Q: The target is a putative pre-16S rRNA nuclease from Rhodothermales, possibly one domain of it: MHSGRPRIVSVDYGERRVGLSIADPLRMFAQPLDTCSPEAAIEKLVAIHQSETIEVIVIGWPLEEEGSEGCATRHVNEYIRRLLSHMPDVNVVRWDERYTSEEAKVMLRGRSYRGKRGMVDQVAAGIILQEYLDAVSETTSPD

The starting design is a 63-residue minibinder: RRELIVHPFHDEDGDPLARAFFRRDRRGRLRIYLFFVNPDFDESEERLREIYQAVLRLAAELQ

Structure prediction before any mutation:
């Protein structure tokens, strides 16, 4: 049950597909983990929480270009409520996707991942998580 | 211009294992992404340490 440092995971939410990523135990690098339905993603996150404990779920926050909330952010909020109903002790952090470089997203798309369906979603979750990890690291150590 | 540097890693059989990506952001800070091909890989802890150390050495060369 308690087997090490709690993990940080990320979610790239979509109505049909959810991309998941997880940080290594040292919180240095994000790893694309899986792409699955919203319901299966909750089951996988619960299983991870039970085996390794999740401290933070970082979820993509799809603001409009002008910074306002809309239909997409409402769907994410509904999904956050579902996540918290299963894992009420986990901290959920909304991560503004507007700061993620489009070039980084393009370069990390899954062409090299054998063209697997859904790899883009889990790589996108990985980008979100890596940006979060870097941001947290920057508060303690300048490069 | 911001250059993208890609460094591949392979397992003992020569199959793709992971790729490291290095890029500078708009503020010049080095950003590193290390993505494994299979999220459920079963590599030894020693091999993982070797990969992390290689990534850190490459990052230091780019500083």
């Amino acid at each position: 049950m308690h087997s090490g440092r709690p993990r940080i995971v990320s979610v790239d939410y979509g109505e049909r597909r959810v991309g998941l990523s997880i940080a290594d135990p040292l919180r240095m690098f994000a790893q694309p983990l899986d792409t699955c339905s919203p319901e299966a993603a909750i089951e996988k996150l619960v299983a991870i929480h039970q085996s390794e404990t999740i401290e933070v779920i970082v979820i993509g926050w799809p603001l409009e270009e002008e910074g306002s909330e809309g239909c997409a952010t409402r769907h994410v909020n509904e999904y956050i409520r579902r996540l918290l109903s299963h894992m009420p002790d986990v901290n959920v952090v909304r991560w503004d996707e507007r700061y993620t470089s489009e070039e980084a997203k393009v370069m990390l798309r899954g062409r090299s991942y054998r063209g697997k369906r859904g790899m883009v979603d889990q790589v996108a979750a990985g980008i979100i998580l890596q940006e979060y990890l870097d941001a947290v690291s920057e508060t303690t150590s300048p490069d | 211009r911001r250059e993208l540097i890609v460094h591949p890693f392979h397992d003992e059989d020569g199959d793709p294992l992971a790729r490291a990506f290095f890029r500078r952001d708009r503020r010049g800070r080095l950003r590193i992404y290390l993505f494994f091909v299979n999220p459920d890989f079963d590599e030894s802890e020693e091999r993982l340490r070797e990969i992390y150390q290689a990534v850190l050495r490459l990052a230091a060369e780019l500083q």

Where do they meet?

A: The binder's third strand runs along target F29, Q31 and P32 and reaches the helix bearing E131, D134 and E138. Its second strand meets target E103 and M107, and its helix covers F29. All structures and outcomes here are computed, with no experimental confirmation.

Q: The first trial is P39V, at a binder loop residue touching target L33. What happens?

A: It scores below the start, which remains the parent sequence, the best design so far. The model cannot place the variant reliably. Proline's rigidity may help shape this loop.

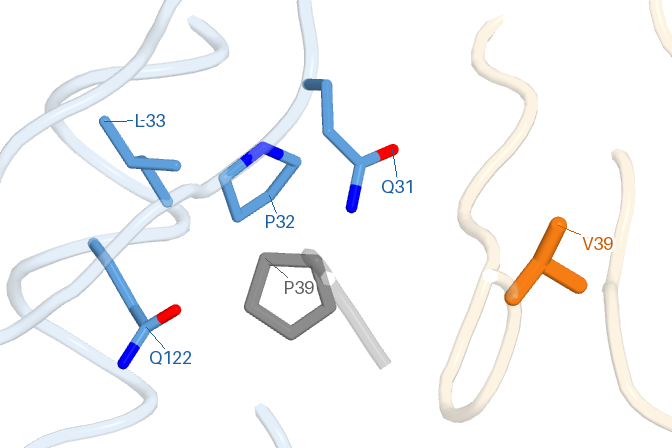
P39V overlaid on the parent's pose near target P32 and L33, with the old side chain gray, the new one orange and target residues blue. Throughout, dashed lines are the polar contacts of just the one model drawn; the discussion ignores those that don't recur across predictions.

Q: And F35L, where the binder's third strand contacts target P32 and G126?

A: It is predicted to weaken binding and is dropped. No dependable pose emerges; perhaps leucine fits poorly in the space the flat ring occupies.

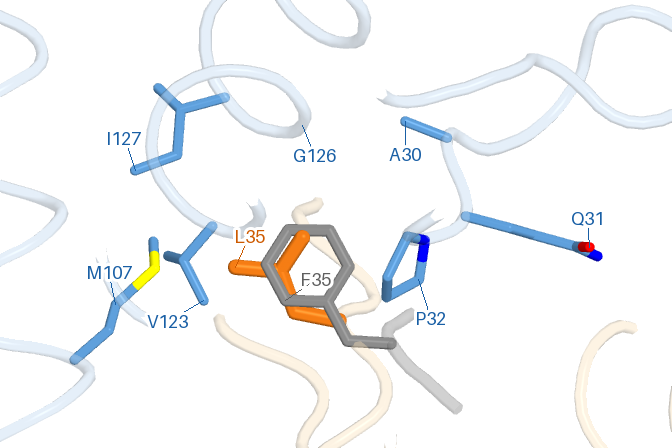
F35L near target P32, M107 and G126.

Q: Binder R29 forms a salt bridge with target E138. What does R29F do?

A: It scores about level, so the parent sequence stays. Phenylalanine finds no lasting partner, but binder L34 gains a backbone hydrogen bond to target Q31, possibly offsetting the loss.

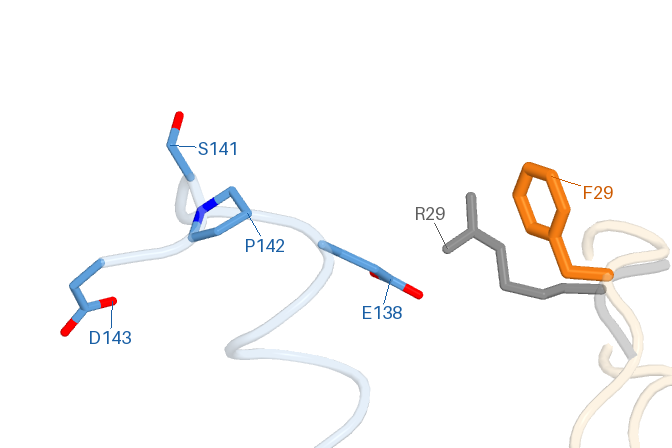
R29F near target E138.

Q: What about R23Y with Y52H? Binder R23, on the second strand, pairs with target E103, while Y52, on the helix, touches target D24 and F29.

A: The pair is predicted to strengthen binding and enters the parent sequence. The binder shifts: Y23 lies against target E103, A104 and M107, while H52 hydrogen-bonds to D24 and touches L26, M28 and F29. Binder R19 also reaches target R111 and Y113. Broader packing and new hydrogen bonds may explain the gain, but neither mutation can be credited alone.

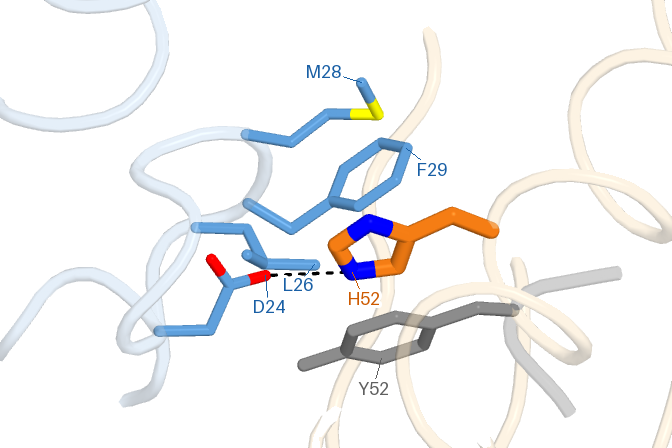
Y52H near target D24, L26, M28 and F29.

Q: Binder F36 rests against target Q31 and makes a backbone hydrogen bond to it. How does F36L fare?

A: It scores far below the parent sequence and is discarded. Leucine touches target F29 and Q31, but the pose moves and the hydrogen bond disappears. The ring probably helps hold the strand in position.

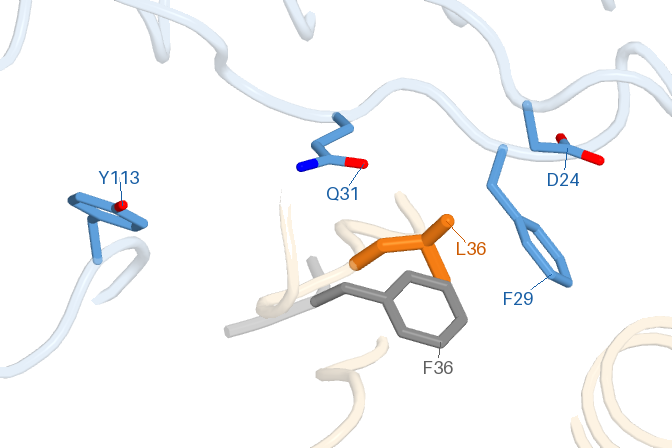
F36L near target F29 and Q31.

Q: Next, A18W with L48R? Binder A18, on the second strand, makes a backbone hydrogen bond to target Y113; L48, on the helix, contacts target D24, P25 and L26.

A: This variant is far less likely to bind, by the model, and is set aside with no reliable placement. Tryptophan's bulk or arginine's charge could disrupt packing; the trial cannot separate them.

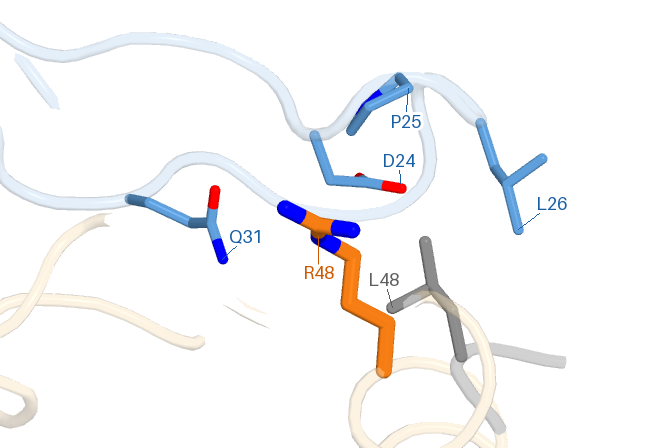
L48R near target D24, P25 and L26.

Q: And Y23K with H52V? Binder Y23 touches target E103, A104 and M107, and H52 bonds to target D24 beside L26, M28 and F29.

A: The calculation strongly disfavors the pair, so both rings stay. With no trustworthy pose, lost ring packing or the lost hydrogen bond is only a possible cause.

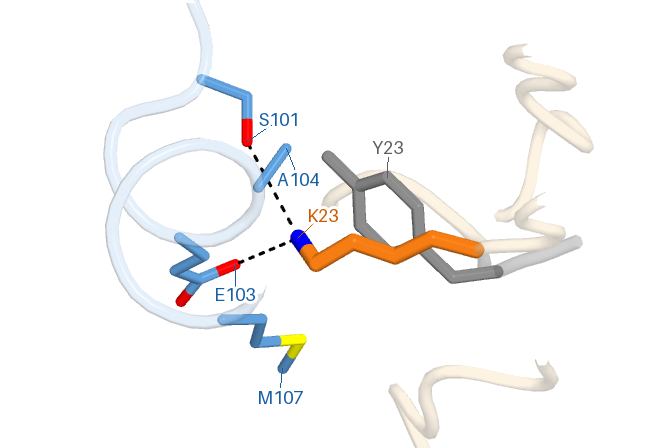
Y23K near target E103, A104 and M107.

Q: Binder L34, on the third strand, leans on target F29. What does L34V do?

A: It scores above the parent sequence and is carried forward. Valine keeps the F29 contact and adds a backbone hydrogen bond to target Q31. As the pose shifts, binder R26 gains a salt bridge to target E65 and a backbone hydrogen bond with Y99, while binder Y23 leaves target E103 and M107. Valine's preference for strands may help align the backbone.

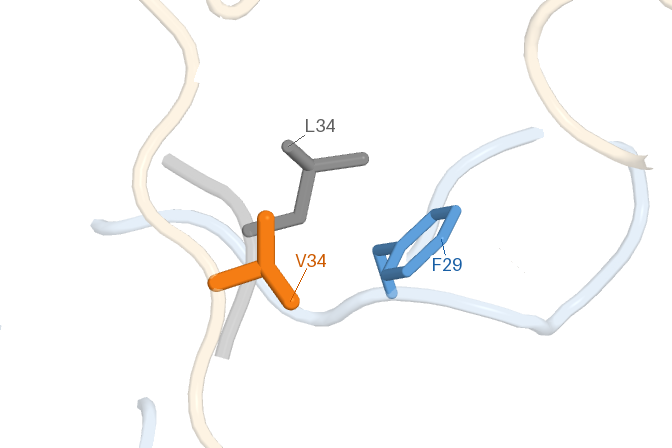
L34V beside target F29.

Q: What about the same substitution in the binder's helix, L48V, where leucine touches target D24, L26 and F29?

A: It is predicted to weaken binding greatly, and leucine stays. Valine has the same neighbors, but binder R26 loses its links to target E65 and Y99. Being shorter and less suited to helices, valine may alter how the binder sits.

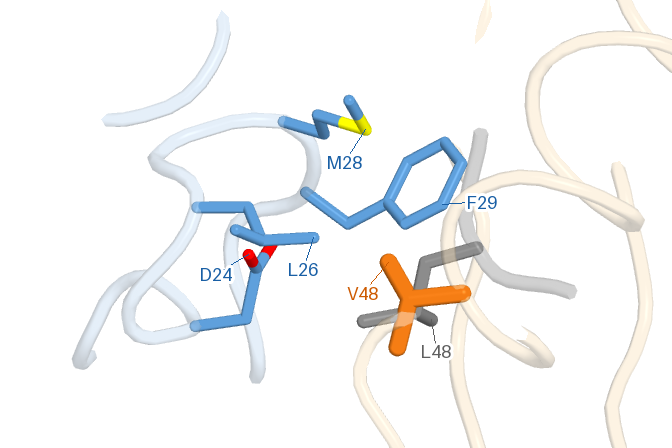
L48V near target D24, L26 and F29.

Q: Binder V34 now contacts target F29 and bonds to Q31. How does V34A compare?

A: It scores far below the parent sequence and is dropped, with no convincing pose. Alanine is probably too small to cover F29, and it favors strands less than valine does.

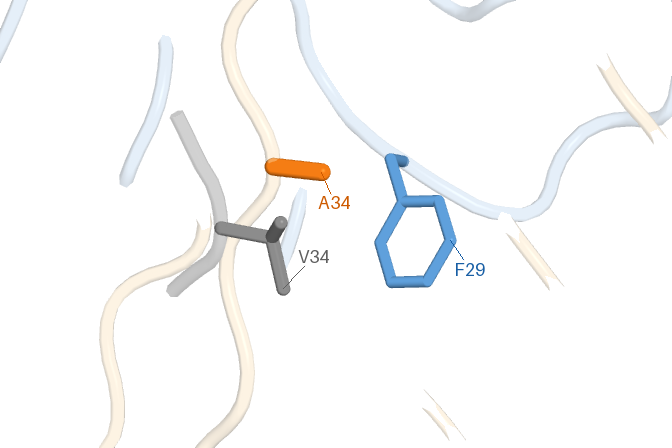
V34A beside target F29.

Q: And R31K, where the binder's third strand touches target E131?

A: Predicted binding is essentially unchanged, and arginine stays. Lysine only grazes E131, though keeping a positive charge near this acidic helix may be enough.

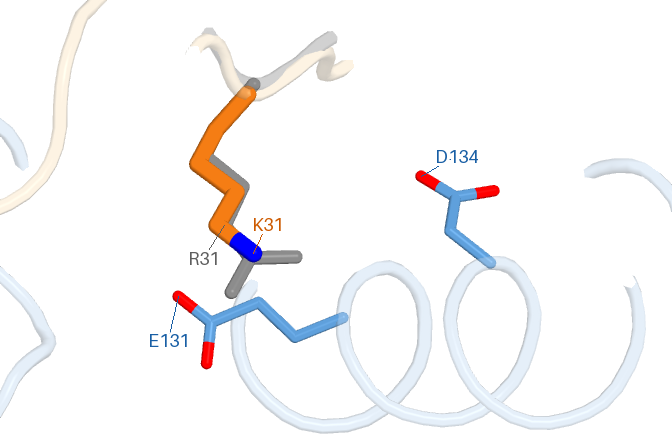
R31K near target E131 and D134.

Q: Binder E3 sits in a loop without a persistent target contact. What does E3P do?

A: The calculation has no clear preference, so it is not adopted. Proline finds no partner either, which probably explains the indifference.

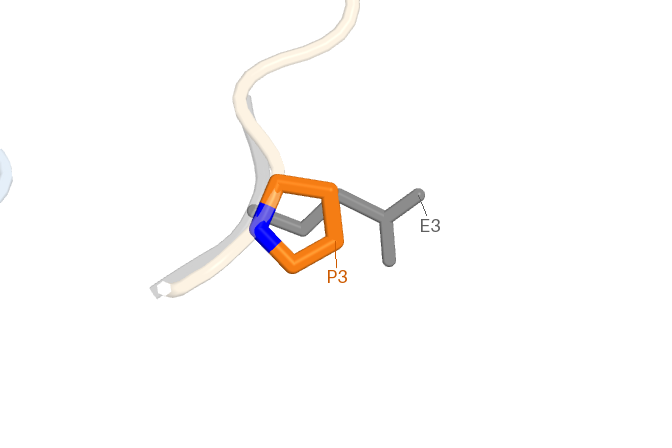
E3P, with no target residue close enough to draw.

Q: Binder F35 now lies against target P32, L108, R111, S112 and V123. What happens with F35S?

A: The variant is more likely to bind, by the model, and becomes the parent sequence. Serine touches target S112 and hydrogen-bonds to the backbone of Y113. Binder L4, F21 and F41 gain contacts with target R111, S112 and A23, respectively. A small hydroxyl side chain may let the target loop settle closer, supplying a bond that neither phenylalanine nor leucine can.

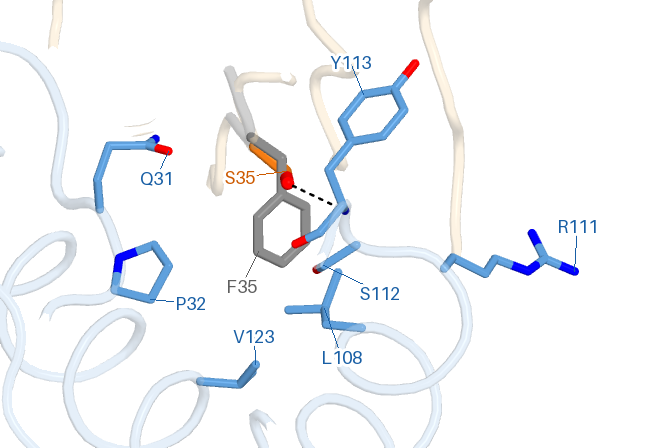
F35S near target P32, L108, S112 and Y113.

Q: And S44N, at a binder loop position with no regular target partner?

A: It scores about the same and is not kept. Asparagine also stays unengaged. Binder D42 gains a salt bridge with target R7 while binder F41 loses target A23, perhaps an even trade.

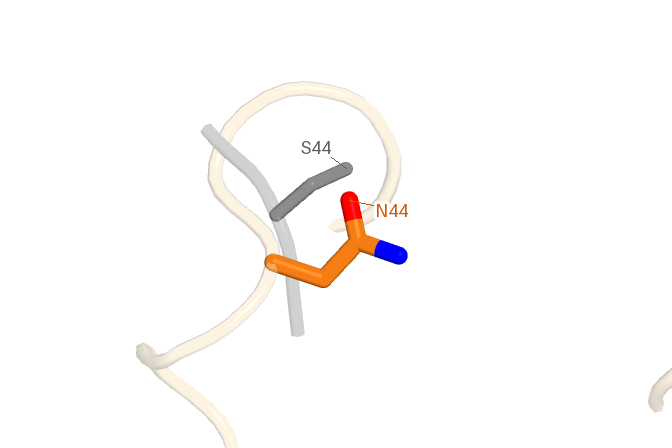
S44N, with no target residue within drawing range.

Q: What about S35I, replacing the binder serine that meets target S112 and Y113?

A: It is strongly disfavored by the calculation, so serine stays. Isoleucine touches target P32 instead, and the bond to Y113 is gone. That supports the inference that small size and a hydroxyl matter more here than hydrophobic bulk.

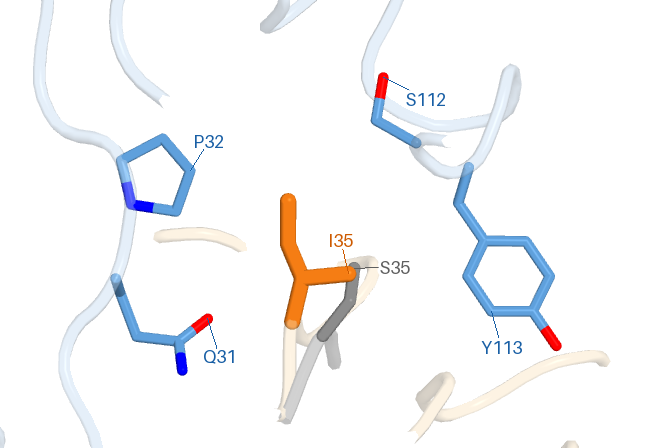
S35I near target P32, S112 and Y113.

Q: How about H7L with I32T? Binder H7, on the first strand, has no stable target contact, and I32, on the third, just brushes target Q130 and D134.

A: The pair scores level with the parent sequence, which stays. Leucine gains no partner and threonine brushes the same residues, suggesting neither position contributes much.

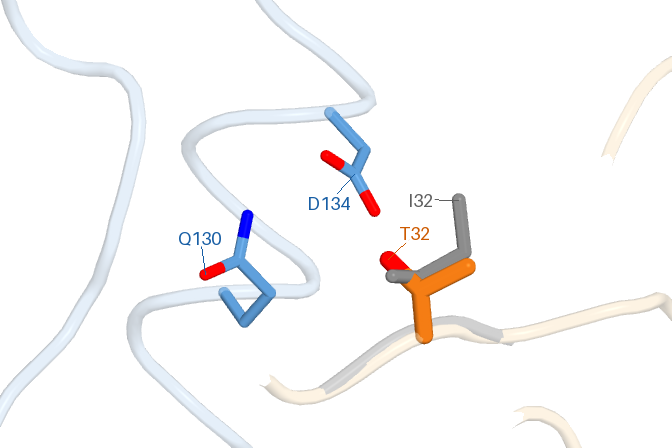
I32T near target Q130 and D134.

Q: Binder V55, on the helix, touches target F29 in the starting design but no longer does. What does V55T do?

A: It is about as likely to bind, by the model, and is not adopted. Threonine remains off the interface. A salt bridge from binder R31 to target D134 may compensate for lost backbone bonds to target Q31.

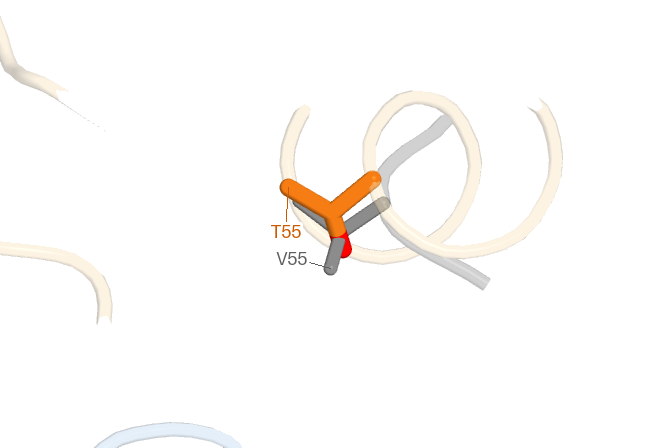
V55T, with no target residue near enough to show.

Q: And L56R, at the neighboring helix position, also without a lasting target contact?

A: Predicted binding hardly changes, and leucine stays. Arginine finds no partner. Binder V34 and F36 lose their backbone bonds to target Q31, and the contacts do not explain why that costs so little.

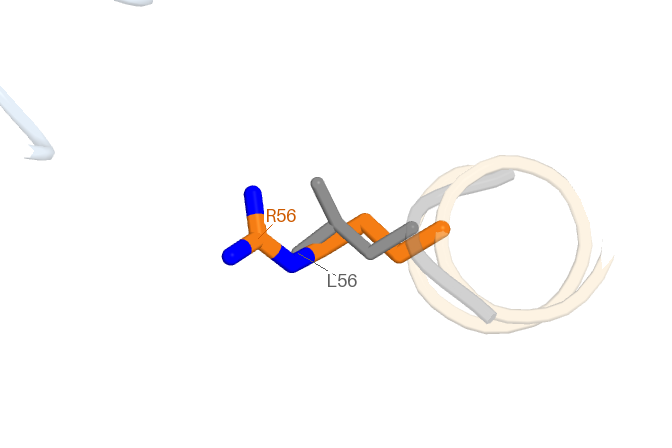
L56R, with no target residue close enough to draw.

Q: Which design comes out best overall?

A: The one carrying R23Y, L34V, F35S and Y52H, which scores far above the start and has a confidently predicted interface: RRELIVHPFHDEDGDPLARAFFYRDRRGRLRIYVSFVNPDFDESEERLREIHQAVLRLAAELQ

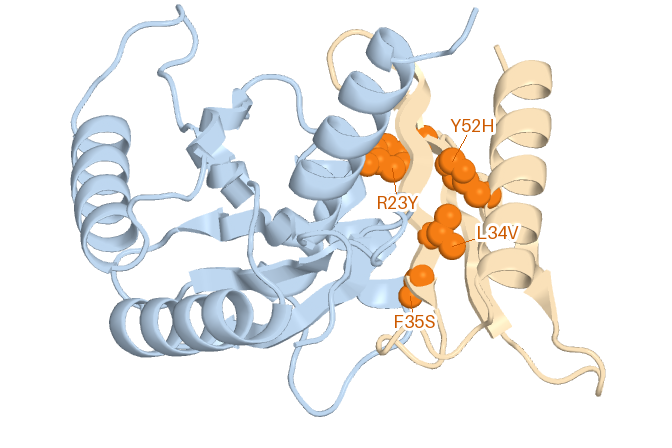
The final complex, with the target pale blue, the binder pale orange and side chains that differ from the start as orange spheres.

Q: What does this target want from a binder?

A: The predictions favor a strand laid along target F29 and Q31, with carefully sized side chains: valine at binder position 34, an aromatic ring at 36, and between them a serine that bonds to the backbone of target Y113. On the binder's helix, they favor leucine at 48 against target F29. Binder Y23 and H52 are favored as a pair, ending up against target A104 and L108, and M28 and F29, respectively. Binder R19 and R26 add polar links to target R111, E65 and Y99, though no mutation tests them directly.

The predictions argue against alanine at binder position 34, leucine or isoleucine at 35, leucine at 36, and valine at 39 or 48, as well as A18W with L48R and Y23K with H52V. They are largely indifferent to the mutations tried opposite the target's acidic helix or away from the interface.